Engineer: The target is an ABM domain-containing protein from Bacteroidota.

Target sequence: MISVIVTYQIKPEFVEQNKENIQAFLNDFEQLDASKFKYNVFVKEDGVSFVHYSQYSDEEMQNMLLNIKSFKAFQQMRDESGLNDSHRVEILQSIGSKGNLG

Starting nanobody, numbered sequentially along the chain: QWQLVESGGGLVQAGGSLRLSCTASGFDISIVGMGWYRQTAGNEREWVALIIDDGITNYADSVKGRFTISRDNAKNTVYLQMNSLKPEDTAVYYCTARVEIGPYRARKYWGQGTPVTVSS

In silico complex, binder last:
Amino acid sequence: MISVIVTYQIKPEFVEQNKENIQAFLNDFEQLDASKFKYNVFVKEDGVSFVHYSQYSDEEMQNMLLNIKSFKAFQQMRDESGLNDSHRVEILQSIGSKGNLG
Amino acid sequence: QWQLVESGGGLVQAGGSLRLSCTASGFDISIVGMGWYRQTAGNEREWVALIIDDGITNYADSVKGRFTISRDNAKNTVYLQMNSLKPEDTAVYYCTARVEIGPYRARKYWGQGTPVTVSS
Repeated sequence: MISVIVTYQIKPEFVEQNKENIQAFLNDFEQLDASKFKYNVFVKEDGVSFVHYSQYSDEEMQNMLLNIKSFKAFQQMRDESGLNDSHRVEILQSIGSKGNLG
Repeated sequence: QWQLVESGGGLVQAGGSLRLSCTASGFDISIVGMGWYRQTAGNEREWVALIIDDGITNYADSVKGRFTISRDNAKNTVYLQMNSLKPEDTAVYYCTARVEIGPYRARKYWGQGTPVTVSS
């Protein structure tokens, strides 16, 4: 089980494009085995700070997801249009989870 | 080792066109993200365009509809076709390559730059 949190801030004029890019790769993730990953994206109350929380059953699933073309396009556009000093990646150790939100 | 070499810059009248070229050596552009930046005097470099894989492209709002990025994988070369040029497009233009060095990290490589001057 691999758990990752990624946070970054986006220039205000790019926020709508960033959301479109996110929707594009989420749609492409439909090709993946949904039992082997979770991928959640949030925007904070300020409207410009984004949080991606993801989990993968193993490195193979993670690599498959990271190599989807729309996801790579998102990463490059975020890096070119975002506040690059704000980009943070943390690998997390899962302790547990509970509950099932419909 | 690898290099990015730009060419095609110069002087052009407003409303004119230029085509910039960027030839890569030491790596295969078909498997990395390629792009263009530009820099005006006294300012930070600003992103202009990107291309990845076989046709995912994007542009800064200031150049949308006027600039087109493309590539020729056989020549390991990326192009920036610049049409309807304005004096505000005057800058040094840099080719870039974004090479992944880890699951969440990339390194950006830069060419030497090619100057473009658009006269009014």

Analyst: All structures and binding changes here are computed predictions, not measurements.

Engineer: The first step makes Asp53Gln, Arg98Phe and Glu100Asp in the binder. Asp53 touches target Lys69, Arg98 lies against target Gln75 and Gln76 and pairs with Asp79, and Glu100 pairs with target Lys72. What happens?

Analyst: The variant is predicted to bind worse. It has no reliable pose, though losing the Arg98 salt bridge may contribute.

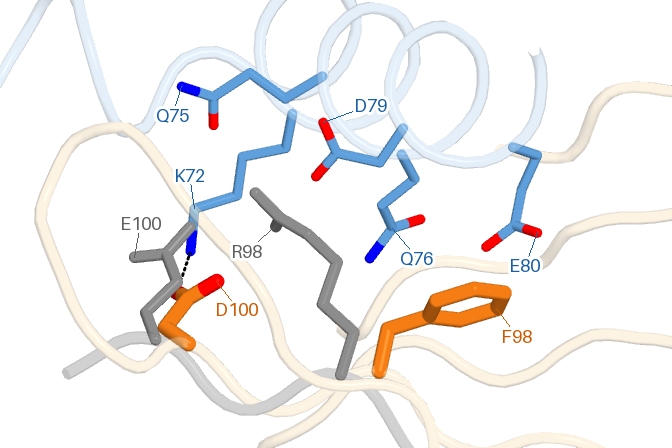
Arg98Phe and Glu100Asp near target Lys72 and Asp79, with old side chains gray, new ones orange and target residues blue. In every panel, a dashed line is a polar contact in that particular model; the description keeps to bonds found in a majority of the models.

Engineer: What about Asn58Tyr, Arg98Tyr and Tyr104Gly? Asn58 touches target Met77, and Arg98 pairs with target Asp79. Tyr104 covers the target's Val4, Val6, Leu66 and Val89 and hydrogen-bonds to its Gln62.

Analyst: These are predicted to be deleterious, and the placement is uncertain. Glycine has no side chain to cover that hydrophobic patch, one of several possible causes.

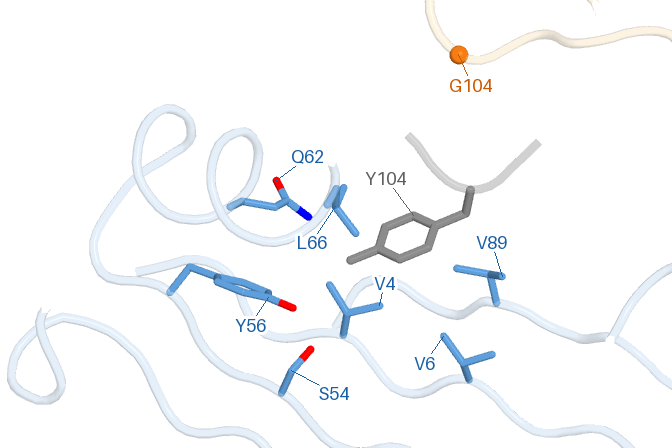
Tyr104Gly laid onto the baseline pose, near target Val4, Val6, Leu66 and Val89.

Engineer: And Ile52Tyr alone? This CDR2 isoleucine rests against Lys72, Ala73 and Gln76 on a target helix.

Analyst: That replacement is predicted to be harmful. No dependable pose emerges, but the ring may be too large to sit so near the helix.

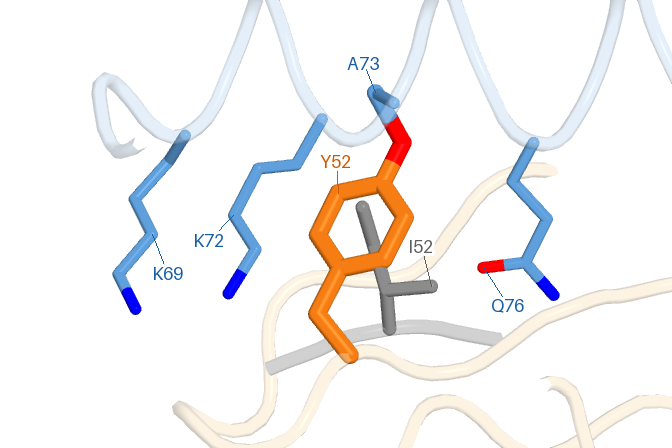
Ile52Tyr beside target Lys69, Lys72, Ala73 and Gln76.

Engineer: Next come Gly33Tyr, Ile52Trp and Lys108Tyr. Gly33 in CDR1 grazes target Gln76, Ile52 meets the same helix, and Lys108 forms a salt bridge with target Glu80.

Analyst: Predicted binding is worse, with no clear placement. Added bulk could crowd the helix, and tyrosine cannot keep the charge pair.

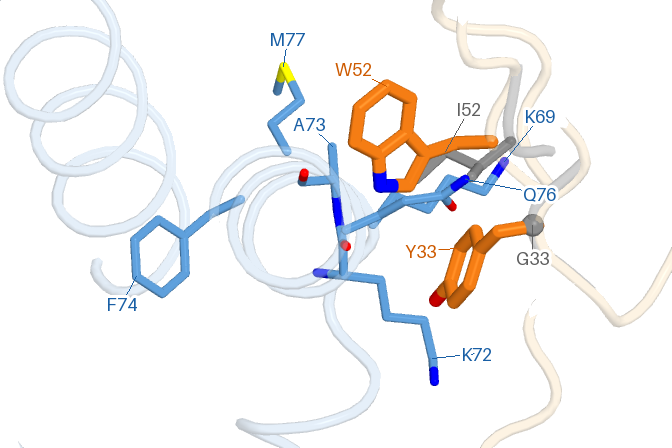
Ile52Trp and Gly33Tyr laid onto the baseline pose, near target Ala73, Gln76 and Met77.

Engineer: How do Gly33Asn, Asn58Thr and Arg98His fare? The old residues meet the target at Gln76, Met77 and Asp79, respectively.

Analyst: Together they are predicted to be harmful, and their contacts are unresolved. Histidine, shorter than arginine and mostly uncharged, may be a poor partner for target Asp79.

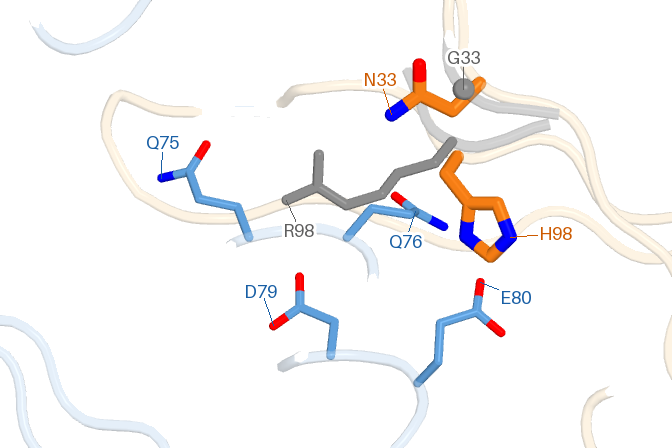
Arg98His and Gly33Asn near target Gln75, Gln76, Asp79 and Glu80.

Engineer: Consider Ile52Trp, Arg98Gln and Glu100Gln. Ile52 lies on the helix, while the two CDR3 residues pair with target Asp79 and Lys72.

Analyst: This variant is predicted to bind worse and lacks a trustworthy pose. Neutral amides cannot form those salt bridges, though the bulky tryptophan could also be responsible.

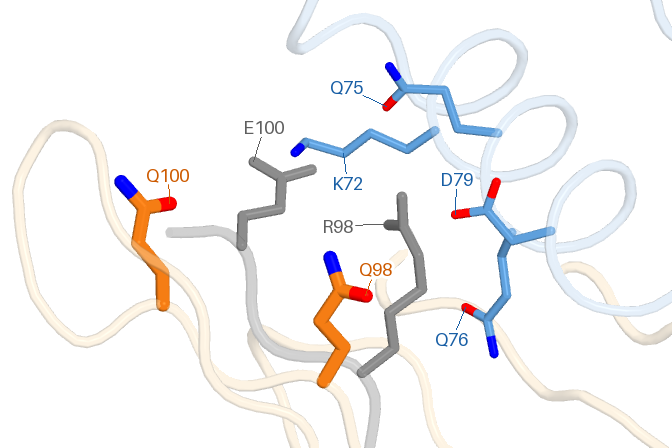
Arg98Gln and Glu100Gln laid onto the baseline pose, near target Lys72 and Asp79.

Engineer: What does Ile52Thr do, where isoleucine touches target Lys72, Ala73 and Gln76?

Analyst: It is predicted to be beneficial and becomes the baseline. Threonine keeps only the contact with target Ala73. Given the tyrosine result, a compact side chain may let the loop settle more comfortably against the helix.

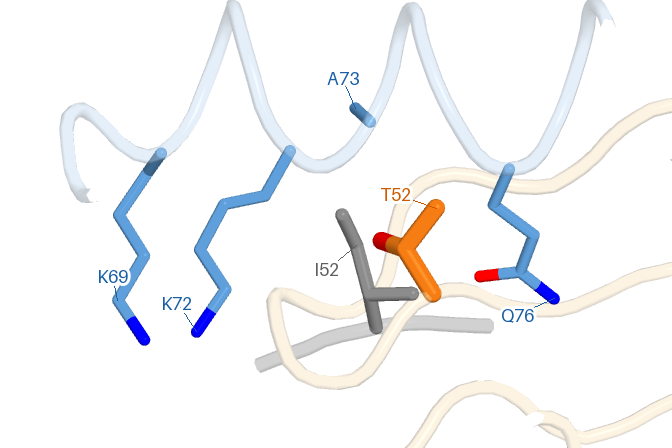
Ile52Thr beside target Lys72, Ala73 and Gln76.

Engineer: Now take Val32Asn, Gly33Ala and Arg105Tyr. Gly33 brushes target Gln76, while Val32 and Arg105 make no lasting contact.

Analyst: The design is predicted to bind better, so all three join the baseline. Ala33 rests on target Gln76, Tyr105 reaches target His87 and Val89, and Asn32 finds no steady partner. Target Gln76 gains packing from binder Thr52 and hydrogen bonds from Asp53, but loses contacts with binder Met34 and Leu50. Binder Asp54 also eases off target Lys69. The new packing plausibly helps, though no single replacement can take the credit.

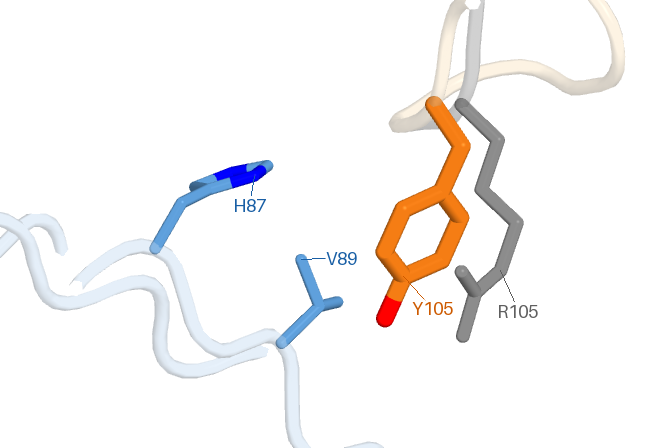
Arg105Tyr beside target His87 and Val89.

Engineer: What about Arg98Ile by itself? The arginine lies along the target's Gln75 and Gln76 and pairs with its Asp79, but also sits near its like-charged Arg78.

Analyst: Predicted binding is far worse, with no reliable pose. This isolates position 98 and suggests that arginine's reach and positive charge outweigh any nearby repulsion.

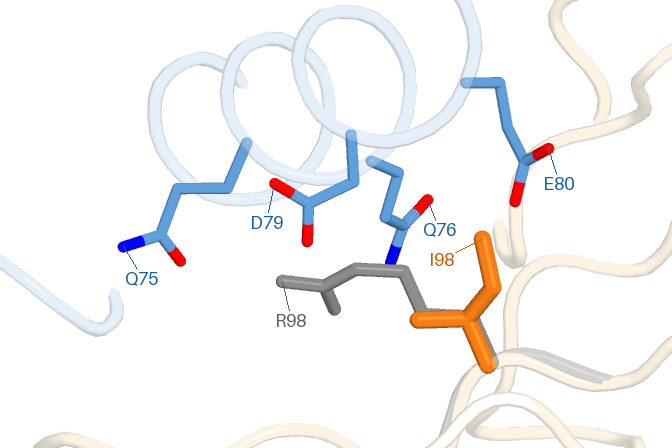
Arg98Ile laid onto the baseline pose, near target Gln75, Gln76 and Asp79.

Engineer: The next step combines Ile31Thr, Asp53Ser and Asn58Ala. Ile31 has no steady contact, Asp53 hydrogen-bonds to target Gln76, and Asn58 now skims target Phe14 and Gln17.

Analyst: These are predicted to be helpful and are carried forward. Ser53 keeps the bonds to target Gln76, which Thr31 grazes, and Ala58 lightly touches target Phe14 and Met77. Binder Tyr37 gains a hydrogen bond to the backbone of target Gly82. Target Glu80 trades its salt bridge with binder Lys108 for a hydrogen bond from Thr96 and packing from Arg98, which no longer sits close to target Arg78. Smaller side chains may allow a better overall fit, but their separate effects are unknown.

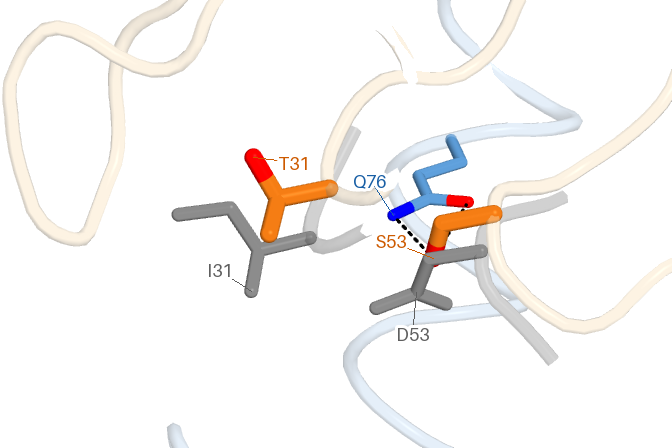
Asp53Ser and Ile31Thr beside target Gln76.

Engineer: And Thr52Ala, Arg98Tyr and Tyr104Met? Thr52 touches target Gln76 and Met77, Arg98 pairs with target Asp79, and Tyr104 covers the hydrophobic patch.

Analyst: The set is predicted to be strongly deleterious, leaving the pose uncertain. Losing arginine might suffice, so this says little about alanine or methionine.

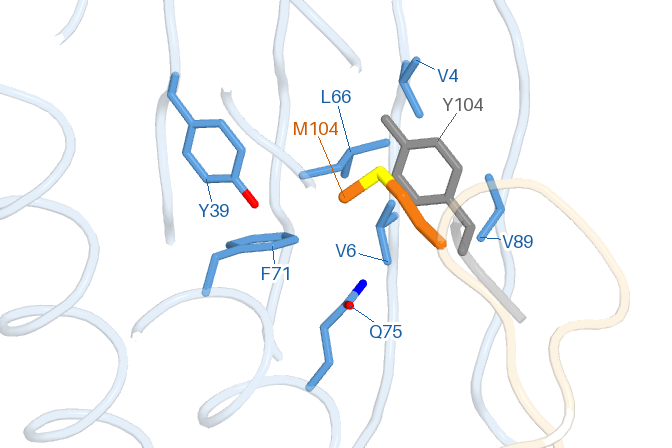
Tyr104Met among target Val4, Val6, Leu66, Phe71 and Val89.

Engineer: What follows from Asp54Thr, Ile56Gly and Tyr104Thr? Asp54 grazes target Lys69, Ile56 rests on target Met77, and Tyr104 spans the patch and bonds to target Gln62.

Analyst: The variant is predicted to bind much worse. Thr104 retains only target Val89, Gly56 has no steady contact, and Thr54 just brushes target Lys69 and Ala73. Binder Pro103 also loses its backbone hydrogen bond to target Gln75. Reduced hydrophobic burial at 104 and 56 is a likely cause.

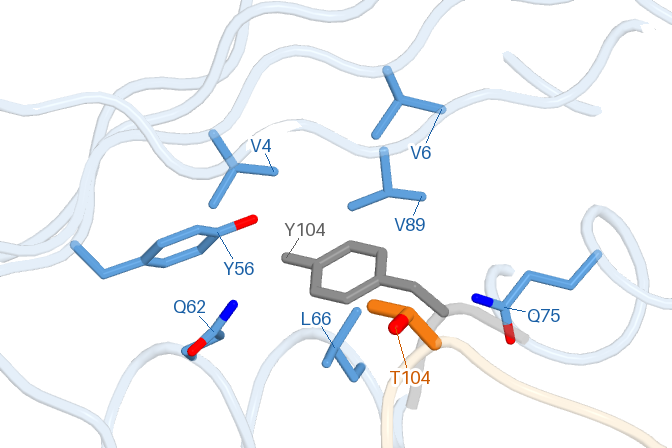
Tyr104Thr near target Val4, Val6, Gln62, Leu66 and Val89.

Engineer: How about Asp54Glu, where the aspartate only skims target Lys69?

Analyst: It is predicted to be neutral, and the baseline keeps aspartate. Glu54 makes no persistent contact, suggesting that the light touch matters little.

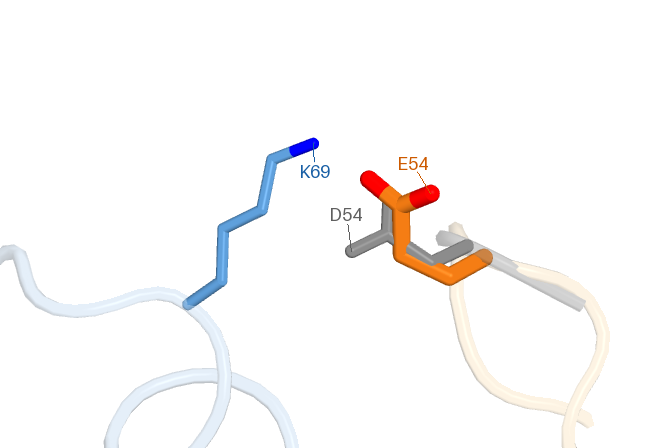
Asp54Glu near target Lys69.

Engineer: Take Ala33Val, Leu50Gln and Arg98Phe. Ala33 touches target Gln76, Leu50 sits against target Phe14, Met77 and Glu80, and Arg98 pairs with target Asp79.

Analyst: They are predicted to be very harmful, with no dependable placement. Besides the missing salt bridge, valine might crowd the helix, and polar glutamine may suit the greasy surface poorly.

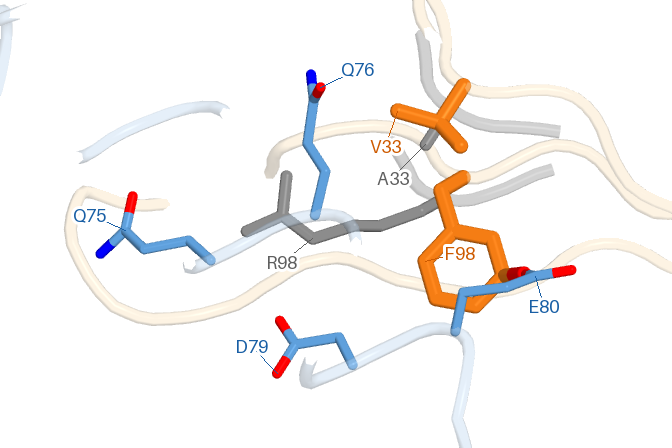
Arg98Phe and Ala33Val near target Gln75, Gln76, Asp79 and Glu80.

Engineer: What of Ser53Glu? The serine hydrogen-bonds to target Gln76 through both backbone and side chain.

Analyst: Binding is predicted to be worse. Glu53 preserves those bonds and even adds packing on target Gln76, so the contacts do not explain the result.

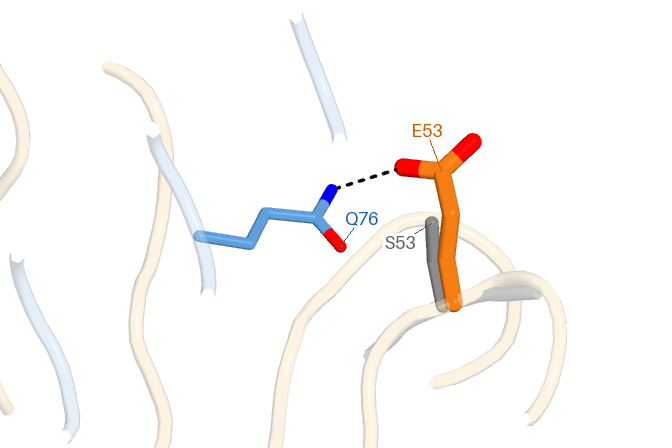
Ser53Glu beside target Gln76.

Engineer: And Ile101Thr, at a CDR3 position without steady target contact?

Analyst: It is predicted to be harmless but brings no gain, so the baseline stands. Threonine finds no partner either, which probably explains why little changes.

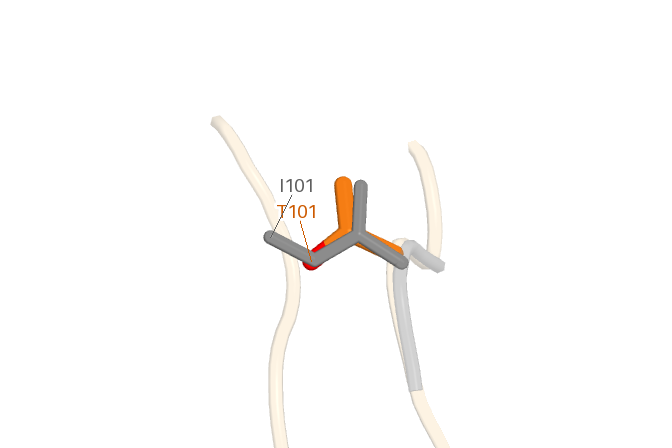
Ile101Thr, with no target residue close enough to draw.

Engineer: Which design comes out best overall?

Analyst: The one carrying Ile31Thr, Val32Asn, Gly33Ala, Ile52Thr, Asp53Ser, Asn58Ala and Arg105Tyr. It is predicted to bind far better than the start, with a confidently modelled interface.

Its sequence is: QWQLVESGGGLVQAGGSLRLSCTASGFDISTNAMGWYRQTAGNEREWVALITSDGITAYADSVKGRFTISRDNAKNTVYLQMNSLKPEDTAVYYCTARVEIGPYYARKYWGQGTPVTVSS

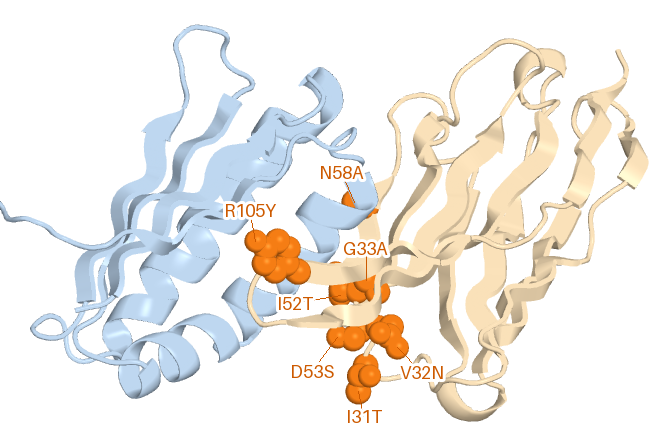
The final complex, with the target pale blue, the binder pale orange and side chains that differ from the start as orange spheres.

Engineer: What does this target want from a binder?

Analyst: The predictions favor a long, positive arginine at binder position 98, facing target Asp79. They also favor a large aromatic at 104 over target Val4, Val6, Leu66 and Val89, although that position never changes alone. The best design adds Tyr105 against target Val89 and keeps Glu100 paired with target Lys72.

Around target Gln76, compact binder residues fare best: Ala33, Thr52 and a hydrogen-bonding Ser53. Binder Trp47, Leu50 and Ile56 supply hydrophobic cover around target Phe14 and Met77, while binder Tyr37 and Thr96 hydrogen-bond to target Glu80.

The predictions argue against replacing Arg98, putting an aromatic ring at 52 or placing glutamate at 53. Less directly, they disfavor bulk at 33 and shrinking the side chains at 56 and 104.